The target is the immunity repressor: MHDENADRFALISGELLLRLMKCPDRGGQKHTVRTLAEAAGLGRSTISKMTRDKSVRPLTATQASSMARAVGVPRKAIFTHILSVSADTDEEE

The starting antibody Fv, with its heavy chain (HC) and light chain (LC) each numbered sequentially: VH: DVHLQESGPGLVKPSQSLSLTCYVTGYSISSFNILTWIRQFPGNKLEWMGYILLLGFPFYNPSLKNRISITRDTSKNQFFLKLNSVTAEDTASYYCAAIDNETPIKKIYWGQGTTLTVSS VL: QIVLTQSPAIMSASPGEKVTLTCSASSTIRYRLLYWYQQKPGSSPKLWIYSNSNLASGVPARFSGSGSGTSYSLTISSLEAEDGASYFCHQNYPERSTFGGGTKLEIK

Computed backbone of the complex, before any changes:
Amino acid sequence: MHDENADRFALISGELLLRLMKCPDRGGQKHTVRTLAEAAGLGRSTISKMTRDKSVRPLTATQASSMARAVGVPRKAIFTHILSVSADTDEEE
Amino acid sequence: DVHLQESGPGLVKPSQSLSLTCYVTGYSISSFNILTWIRQFPGNKLEWMGYILLLGFPFYNPSLKNRISITRDTSKNQFFLKLNSVTAEDTASYYCAAIDNETPIKKIYWGQGTTLTVSS
Amino acid sequence: QIVLTQSPAIMSASPGEKVTLTCSASSTIRYRLLYWYQQKPGSSPKLWIYSNSNLASGVPARFSGSGSGTSYSLTISSLEAEDGASYFCHQNYPERSTFGGGTKLEIK
Repeated sequence: MHDENADRFALISGELLLRLMKCPDRGGQKHTVRTLAEAAGLGRSTISKMTRDKSVRPLTATQASSMARAVGVPRKAIFTHILSVSADTDEEE
Repeated sequence: DVHLQESGPGLVKPSQSLSLTCYVTGYSISSFNILTWIRQFPGNKLEWMGYILLLGFPFYNPSLKNRISITRDTSKNQFFLKLNSVTAEDTASYYCAAIDNETPIKKIYWGQGTTLTVSS
Repeated sequence: QIVLTQSPAIMSASPGEKVTLTCSASSTIRYRLLYWYQQKPGSSPKLWIYSNSNLASGVPARFSGSGSGTSYSLTISSLEAEDGASYFCHQNYPERSTFGGGTKLEIK
């Protein structure tokens, strides 16, 4: 049985996220790093790193969904599933 | 049930453009997370050429920058590769593939491949 | 622009032997998103192992994947004749997919 609460999500492309923040699809709003962080329930540093394709802790399903909704797209349009996230999360120097 | 099949000219002259079509049945291409083109050179090296994401945003291998275009037509359930200014070094087997990342269990559907030769 | 290096390019082994194929990355593979493909002559590559250690559907239990950071391996616990193939590692981060050069596994 798959437990979706254990699922984690990684951003597919920082470039795509930046484009959606500046020129959103029909269902979204323009965002700054600050306003997207608030909408997603994340730190501003996390959003800034994501837009530059820097390493961040993978997002929960709720965080990924909140971010996707804020920019007006389905979660799967900008996130990929990952496994084993709790055992080994890369640290950025 | 999902099936991908490449179609193209087989032979292209140097300096011309290569155009390939990927025909997809059994699933809507608008539902795949990633639609991609991969080629395999003589000697078996694989190269990821580029892909188009769910929203239609393309991402290309930098080594092919300014020569490559990947597009799709969701009404025909097809996606396309165009490679400009080909040389003999572009001779390879070309594969289309589609990736569904909806669940943690990754599914990748490959076409059978089509050989394309660049020769005068 | 992560370079994946697979050595050796060709490996021979007999049925029943334990075989380990290696894949080295020029930089840390984030989230262990490292993939393995099996390819037999005349066929397209098939996804064999995804996200480091997960067997794709239909892959025999004698196969396993492991690794972290820059060092990854595919292990066959007891080689069978049908395992003769080329094996490629692959990574897709940050959205710039690269493949290793492959290891051709030949059955003695």

All structures and binding effects here are predicted from modelled interfaces, not measured.

In the starting baseline, HC P104 rests against target H2, H81 and L83, while LC Y93 has no steady partner. LC Y31 lies against target A10, P58 and I82 and hydrogen-bonds to the backbone of V56. Is predicted binding stronger or weaker with HC P104D and LC Y31L/Y93R?

Weaker, so the baseline stays. The binder takes a different pose, with HC D104 hydrogen-bonding to target T80, LC L31 touching A10 and T80, and LC R93 forming a salt bridge with D53. Leucine lacks tyrosine's ring and hydroxyl, which may matter, but any of the three mutations could be responsible.

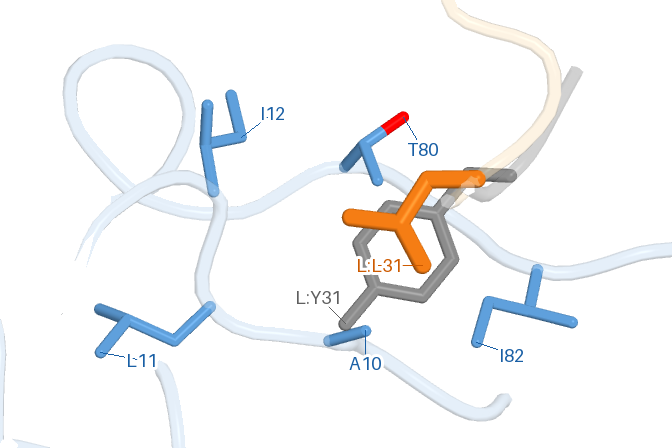
LC Y31L near target A10, T80 and I82, with the old binder laid onto the new pose, the old side chain gray, the new one orange and target residues blue. Here and below, any dashes link polar atoms that lie close in one sampled model; the discussion ignores those that don't recur across predictions.

LC L33, in CDR-L1, grazes target I82, and LC E95, in CDR-L3, sits against target S13. What verdict would you give LC L33K/E95F for binding?

Neutral; predicted binding is about flat, and neither mutation is kept. LC K33 hydrogen-bonds to target T80 and the H81 backbone, and LC F95 still meets S13. HC F57 loses target E15 and LC R30 loses target K54, so gains and losses may cancel.

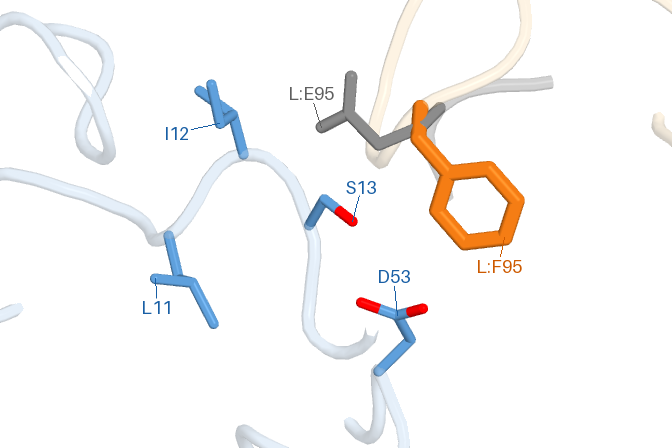
LC E95F beside target L11, I12 and S13.

HC L54, in CDR-H2, lies against target K76 and A77. In CDR-L1, LC T28 brushes target D90 and LC R32 forms a salt bridge with target D88. Is HC L54F with LC T28S/R32N a help, a hindrance or neither?

Neither, really, in the prediction, and the baseline stands. HC F54 keeps the leucine's partners and adds target P74, LC S28 has no steady contact, and LC N32 only skims target S86. Either the salt bridge is worth little or the larger hydrophobic side chain makes up for it.

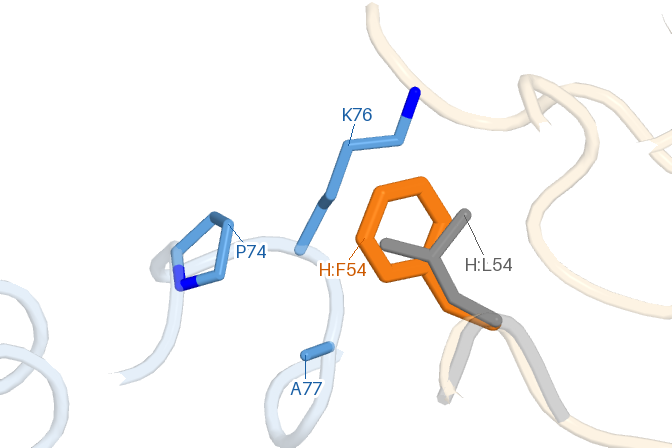
HC L54F with target P74, K76 and A77.

In CDR-H3, HC E102 forms a salt bridge with target K76 and a backbone hydrogen bond to H81, which HC T103 lightly touches. LC E95 meets target S13. Could HC E102D/T103G with LC E95T give a tighter hold?

Yes, a tighter hold is predicted, and this variant becomes the baseline. HC D102 keeps the salt bridge but loses the bond to target H81, whose backbone now bonds to HC K106. HC G103 still grazes H81. LC T95 adds target I12, while HC F57 loses target E15. Glycine may let the loop settle, and threonine's methyl group should suit isoleucine better than a carboxylate does, but the credit cannot be divided.

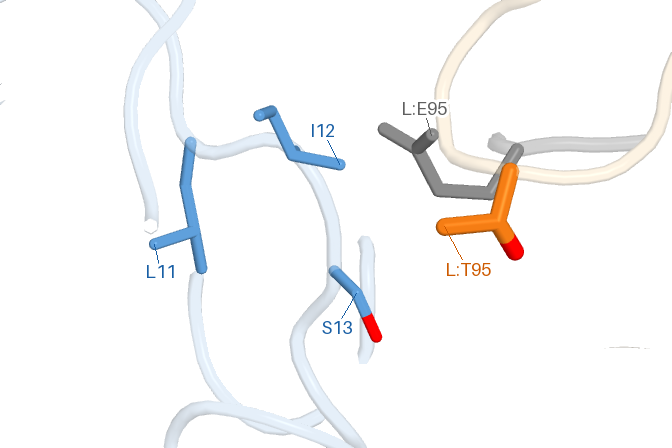
LC E95T next to target L11, I12 and S13.

HC L55, in CDR-H2, nestles among target L20, V73 and A77. HC P104 touches target H2 and H81, and LC P94 touches target D53. Does HC L55W/P104H with LC P94W reduce affinity?

Yes, predicted affinity falls sharply, and the variant is dropped. The pose shifts: HC W55 trades target L20 for L16, HC H104 just reaches T80, and LC W94 moves to I12. HC N33 also loses its bond to the target K76 backbone. Tryptophan may be too bulky for the leucine's site, though replacing two prolines could equally reshape the loops.

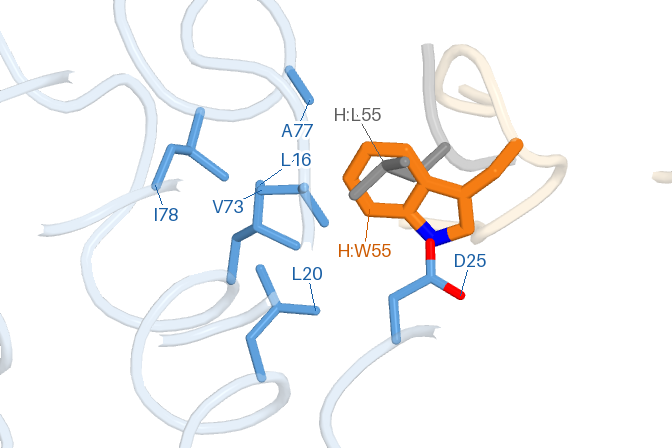
HC L55W among target L16, L20, V73 and A77.

The backbone of HC S31 hydrogen-bonds to target K76. In CDR-H2, HC F57 covers target L16 and R19, and HC F59 contacts E15. Which word fits the binding of HC S31N/F57N/F59I, stronger or weaker?

Neither; it is computed to be about equal, so the baseline holds. HC N31 keeps the bond, which needs only its backbone. HC N57 retains faint contact and HC I59 has no steady partner. HC K106 loses its bond to target H81, while LC Y31 gains target D90 and LC N54 gains L83. The two rings seem dispensable here.

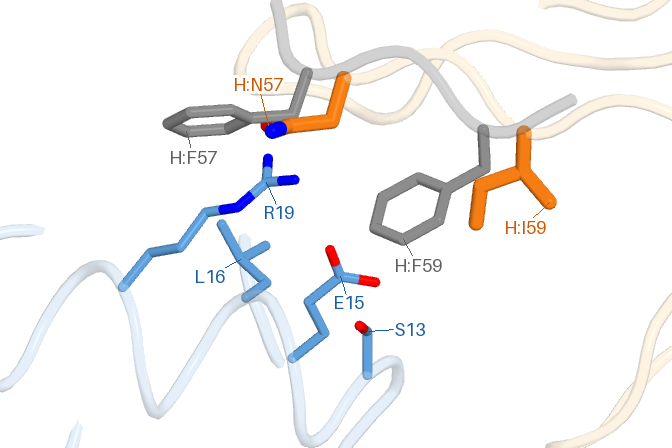
HC F57N/F59I facing target E15, L16 and R19.

LC N54, in CDR-L2, makes only glancing contact with target L83. How would you judge LC N54Y?

Neutral; predicted binding hardly moves, and the mutation is set aside. The ring lies against target L83 and V85, and HC F59 picks up target S13. This may be a rim position, where extra contact buries too little to matter.

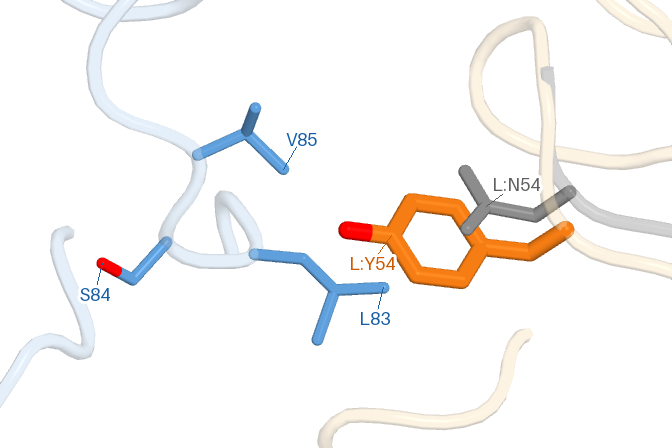
LC N54Y alongside target L83, S84 and V85.

HC P104 sits against target H2 and H81, whereas LC I29, in CDR-L1, has no steady contact. Would you call HC P104W with LC I29H a help, a hindrance or neither?

A large hindrance to predicted binding, so the baseline stays. HC W104 meets target H81 and L83 and bonds to the H81 backbone, and LC H29 reaches target S55. However, the pose shifts, breaking the HC D102 salt bridge with target K76 and the HC K106 bond to H81, despite a new salt bridge between LC R96 and target E15. All three variants replacing HC P104 have moved the pose and fared worse. The proline may therefore hold CDR-H3 in shape, although it is never changed alone.

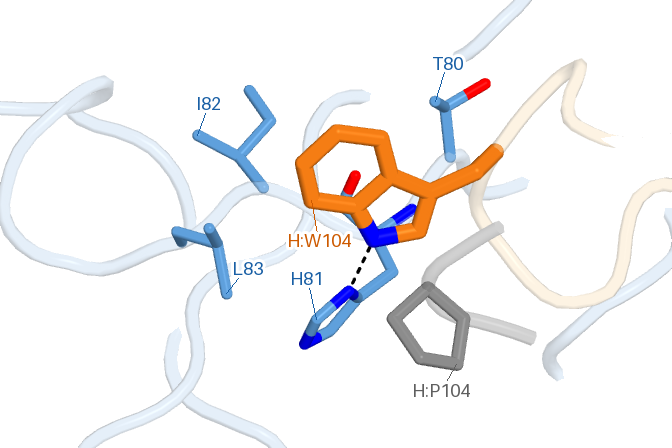
HC P104W near target H81 and L83, with the old binder laid onto the new pose.

LC T28 brushes E92 in the target's acidic tail. Could LC T28R tighten the binder's hold?

No, the modelled hold stays similar, and the mutation is not kept. The arginine touches target E91 without forming a salt bridge. The tail is probably mobile and exposed to water, which would limit the value of an opposite charge.

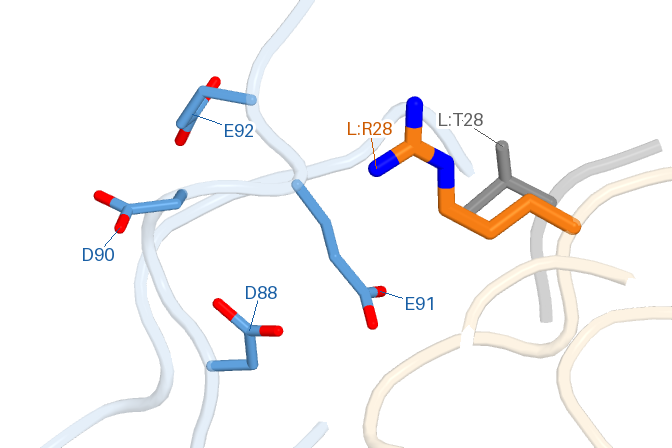
LC T28R by target D88, D90, E91 and E92.

HC L54 and L55 together cover target L20, V73, K76 and A77. LC Y31 contacts target A10, P58, I82 and the V56 backbone. Does HC L54S/L55I with LC Y31S lower affinity?

Yes, predicted affinity drops steeply, and the baseline remains. HC S54 only grazes target A77, HC I55 touches L16 and V73 but loses L20 and A77, and LC S31 has no steady partner. The HC D102 salt bridge with target K76 and the LC R30 bond to target D53 also vanish, and new contacts with target F79 and T80 do not make up the loss. Stripping hydrophobic contact from two patches at once is the likely cause, with each mutation's share unknown.

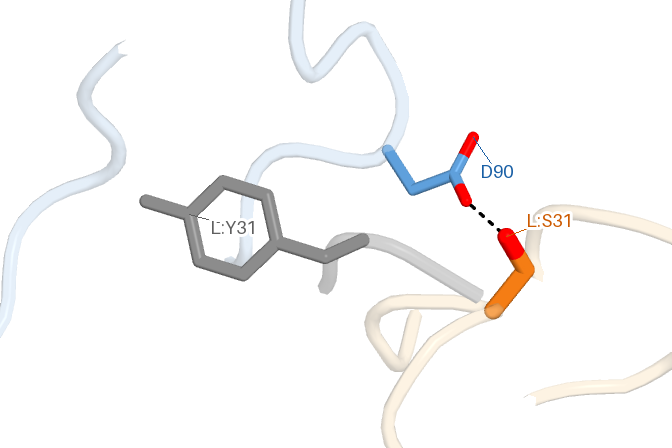
LC Y31S with target D90, the old binder laid onto the new pose.

HC L54 rests against target A77 and the side of K76. Does HC L54R make binding stronger or weaker?

Weaker, by prediction, so leucine stays. The arginine keeps both partners but brings a positive charge close to target K76. Repulsion is the likely explanation, consistent with uncharged phenylalanine being tolerated here earlier.

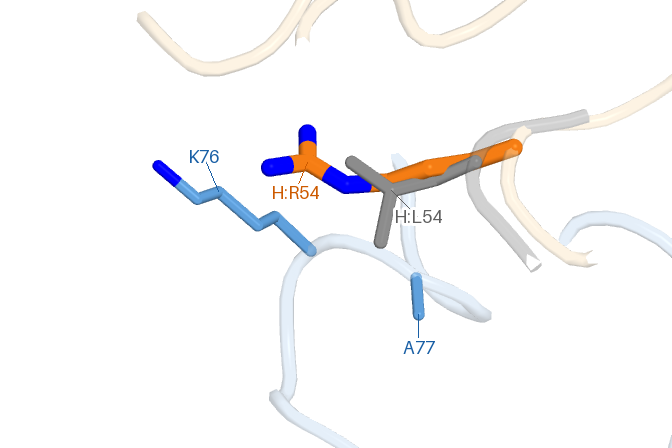
HC L54R beside target K76 and A77.

HC D102 lies against target K76 and forms a salt bridge with it. What is your verdict on HC D102N?

Neutral; computed binding is roughly level, and aspartate is retained. Asparagine loses the salt bridge but still touches target K76 and makes a backbone hydrogen bond to H81, while LC R32 gains target T89. The charge appears replaceable, perhaps because the new bond compensates.

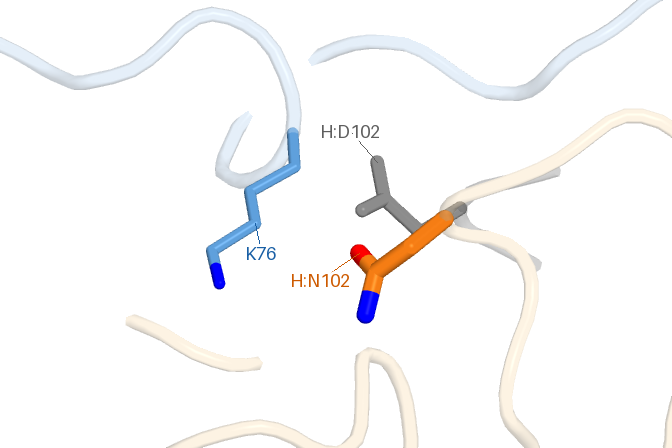
HC D102N next to target K76.

HC N33, in CDR-H1, hydrogen-bonds to the backbone of target K76. Is HC N33Q a help, a hindrance or neither?

A help to predicted binding, and it joins the baseline. One methylene longer, glutamine bonds to the backbones of both target K76 and F79 and touches I12. CDR-H3 also engages further: HC D100 forms a salt bridge with target K76, and the HC N101 backbone bonds to T80 and pairs with the H81 backbone. The gain belongs to this one mutation, whose longer reach probably seats both loops better against the target's strand.

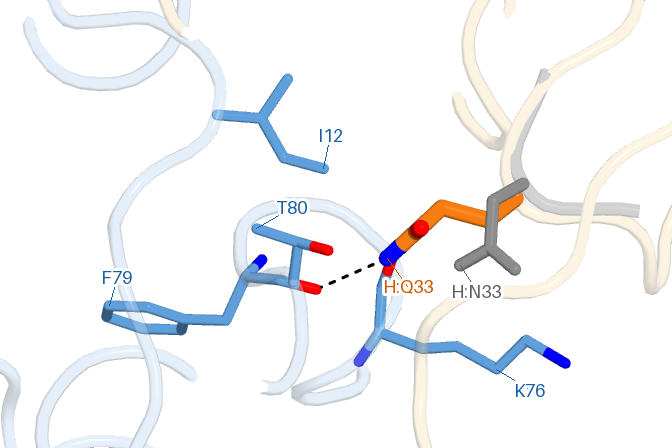
HC N33Q among target I12, K76, F79 and T80.

HC I34, in CDR-H1, has no steady target contact, and LC R32 now only skims target T89. Could HC I34Y with LC R32G give a tighter hold?

Yes, the predicted hold is tighter, and both mutations enter the baseline. HC Y34 takes over target I12 from HC Q33, which now lies against K76, while LC G32 has no steady partner. An aromatic ring over exposed isoleucine is a plausible source of the gain, but glycine may also relax CDR-L1, and neither mutation is tested alone.

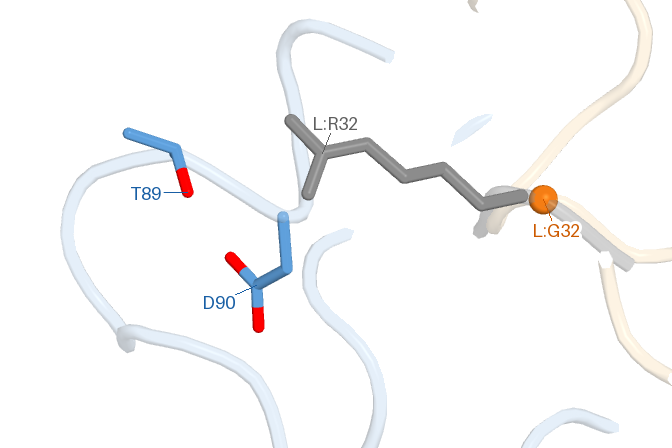
LC R32G near target T89 and D90.

HC F32, in CDR-H1, has no steady contact, while LC N54 now sits against target L83. Does HC F32I with LC N54Y reduce affinity?

No, predicted affinity stays about where it is, and so does the baseline. HC I32 likewise finds no partner, and LC Y54 meets the same L83. With no new partner for either, there is probably little to gain.

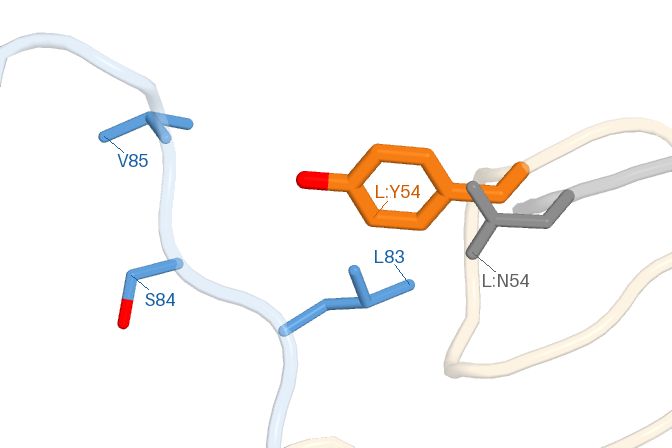
LC N54Y with target L83, S84 and V85.

LC Y93, in CDR-L3, now lies across target A10, L11 and T80 and hydrogen-bonds to the L11 backbone. LC N54 touches target L83. Is binding stronger or weaker with LC N54Y/Y93N?

Neither; the prediction is about equal, and the baseline is kept. LC Y54 stays against target L83, while LC N93 has none of the tyrosine's steady contacts. Since LC N54Y has shown no benefit elsewhere, it is unlikely to hide a large loss. The contacts do not explain why removing LC Y93 costs so little.

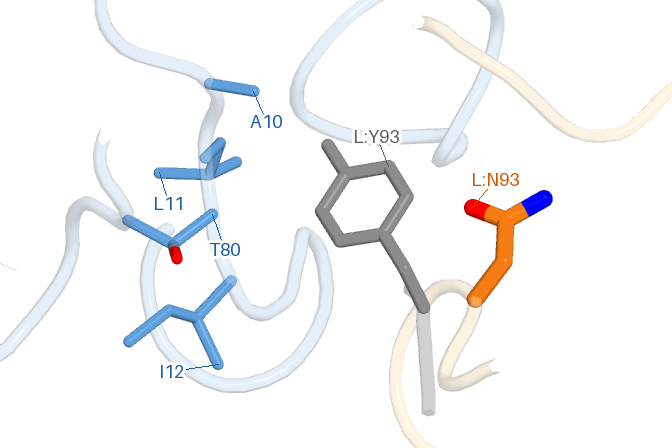
LC Y93N near target A10, L11 and T80.

The best design carries HC N33Q/I34Y/E102D/T103G and LC R32G/E95T. It is predicted to bind far better than the start, with a confidently modelled interface.

Its sequence is: VH: DVHLQESGPGLVKPSQSLSLTCYVTGYSISSFQYLTWIRQFPGNKLEWMGYILLLGFPFYNPSLKNRISITRDTSKNQFFLKLNSVTAEDTASYYCAAIDNDGPIKKIYWGQGTTLTVSS VL: QIVLTQSPAIMSASPGEKVTLTCSASSTIRYGLLYWYQQKPGSSPKLWIYSNSNLASGVPARFSGSGSGTSYSLTISSLEAEDGASYFCHQNYPTRSTFGGGTKLEIK

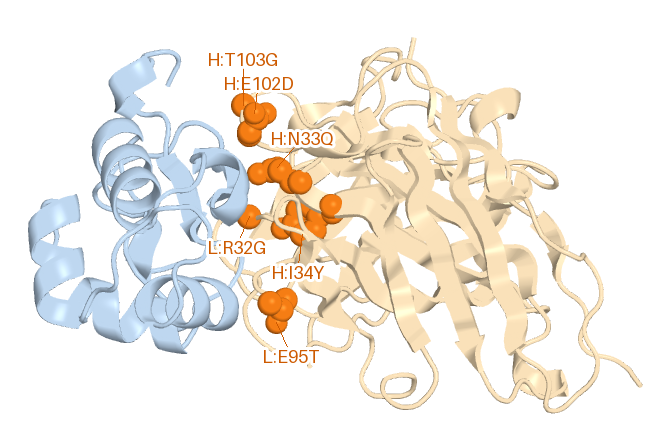
The final complex, with the target pale blue, the binder pale orange and side chains that differ from the start as orange spheres.

The predictions favor a binder centered on target K76 and the F79–H81 strand. Glutamine at HC 33, the one gain traced to a single mutation, reaches the backbone there, and CDR-H3 adds hydrogen bonds along the strand. Acidic HC D100 and D102 flank K76, although a neutral amide also serves at HC 102.

Around this center, the models favor leucine at HC 55 for target L20, V73 and A77, and an uncharged hydrophobic side chain at HC 54. They also favor tyrosine at HC 34 over target I12, tyrosine at LC 31 against A10, P58 and I82, and proline at HC 104, with glycine at HC 103 and threonine at LC 95. Most of these preferences rest on combined mutations and are less certain.

The predictions argue against positive charge at HC 54 beside target K76 and, more tentatively, against bulky replacements at HC 55 or 104 and smaller side chains at LC 31. Extra contact with target L83, V85 or the acidic tail brings no clear predicted gain.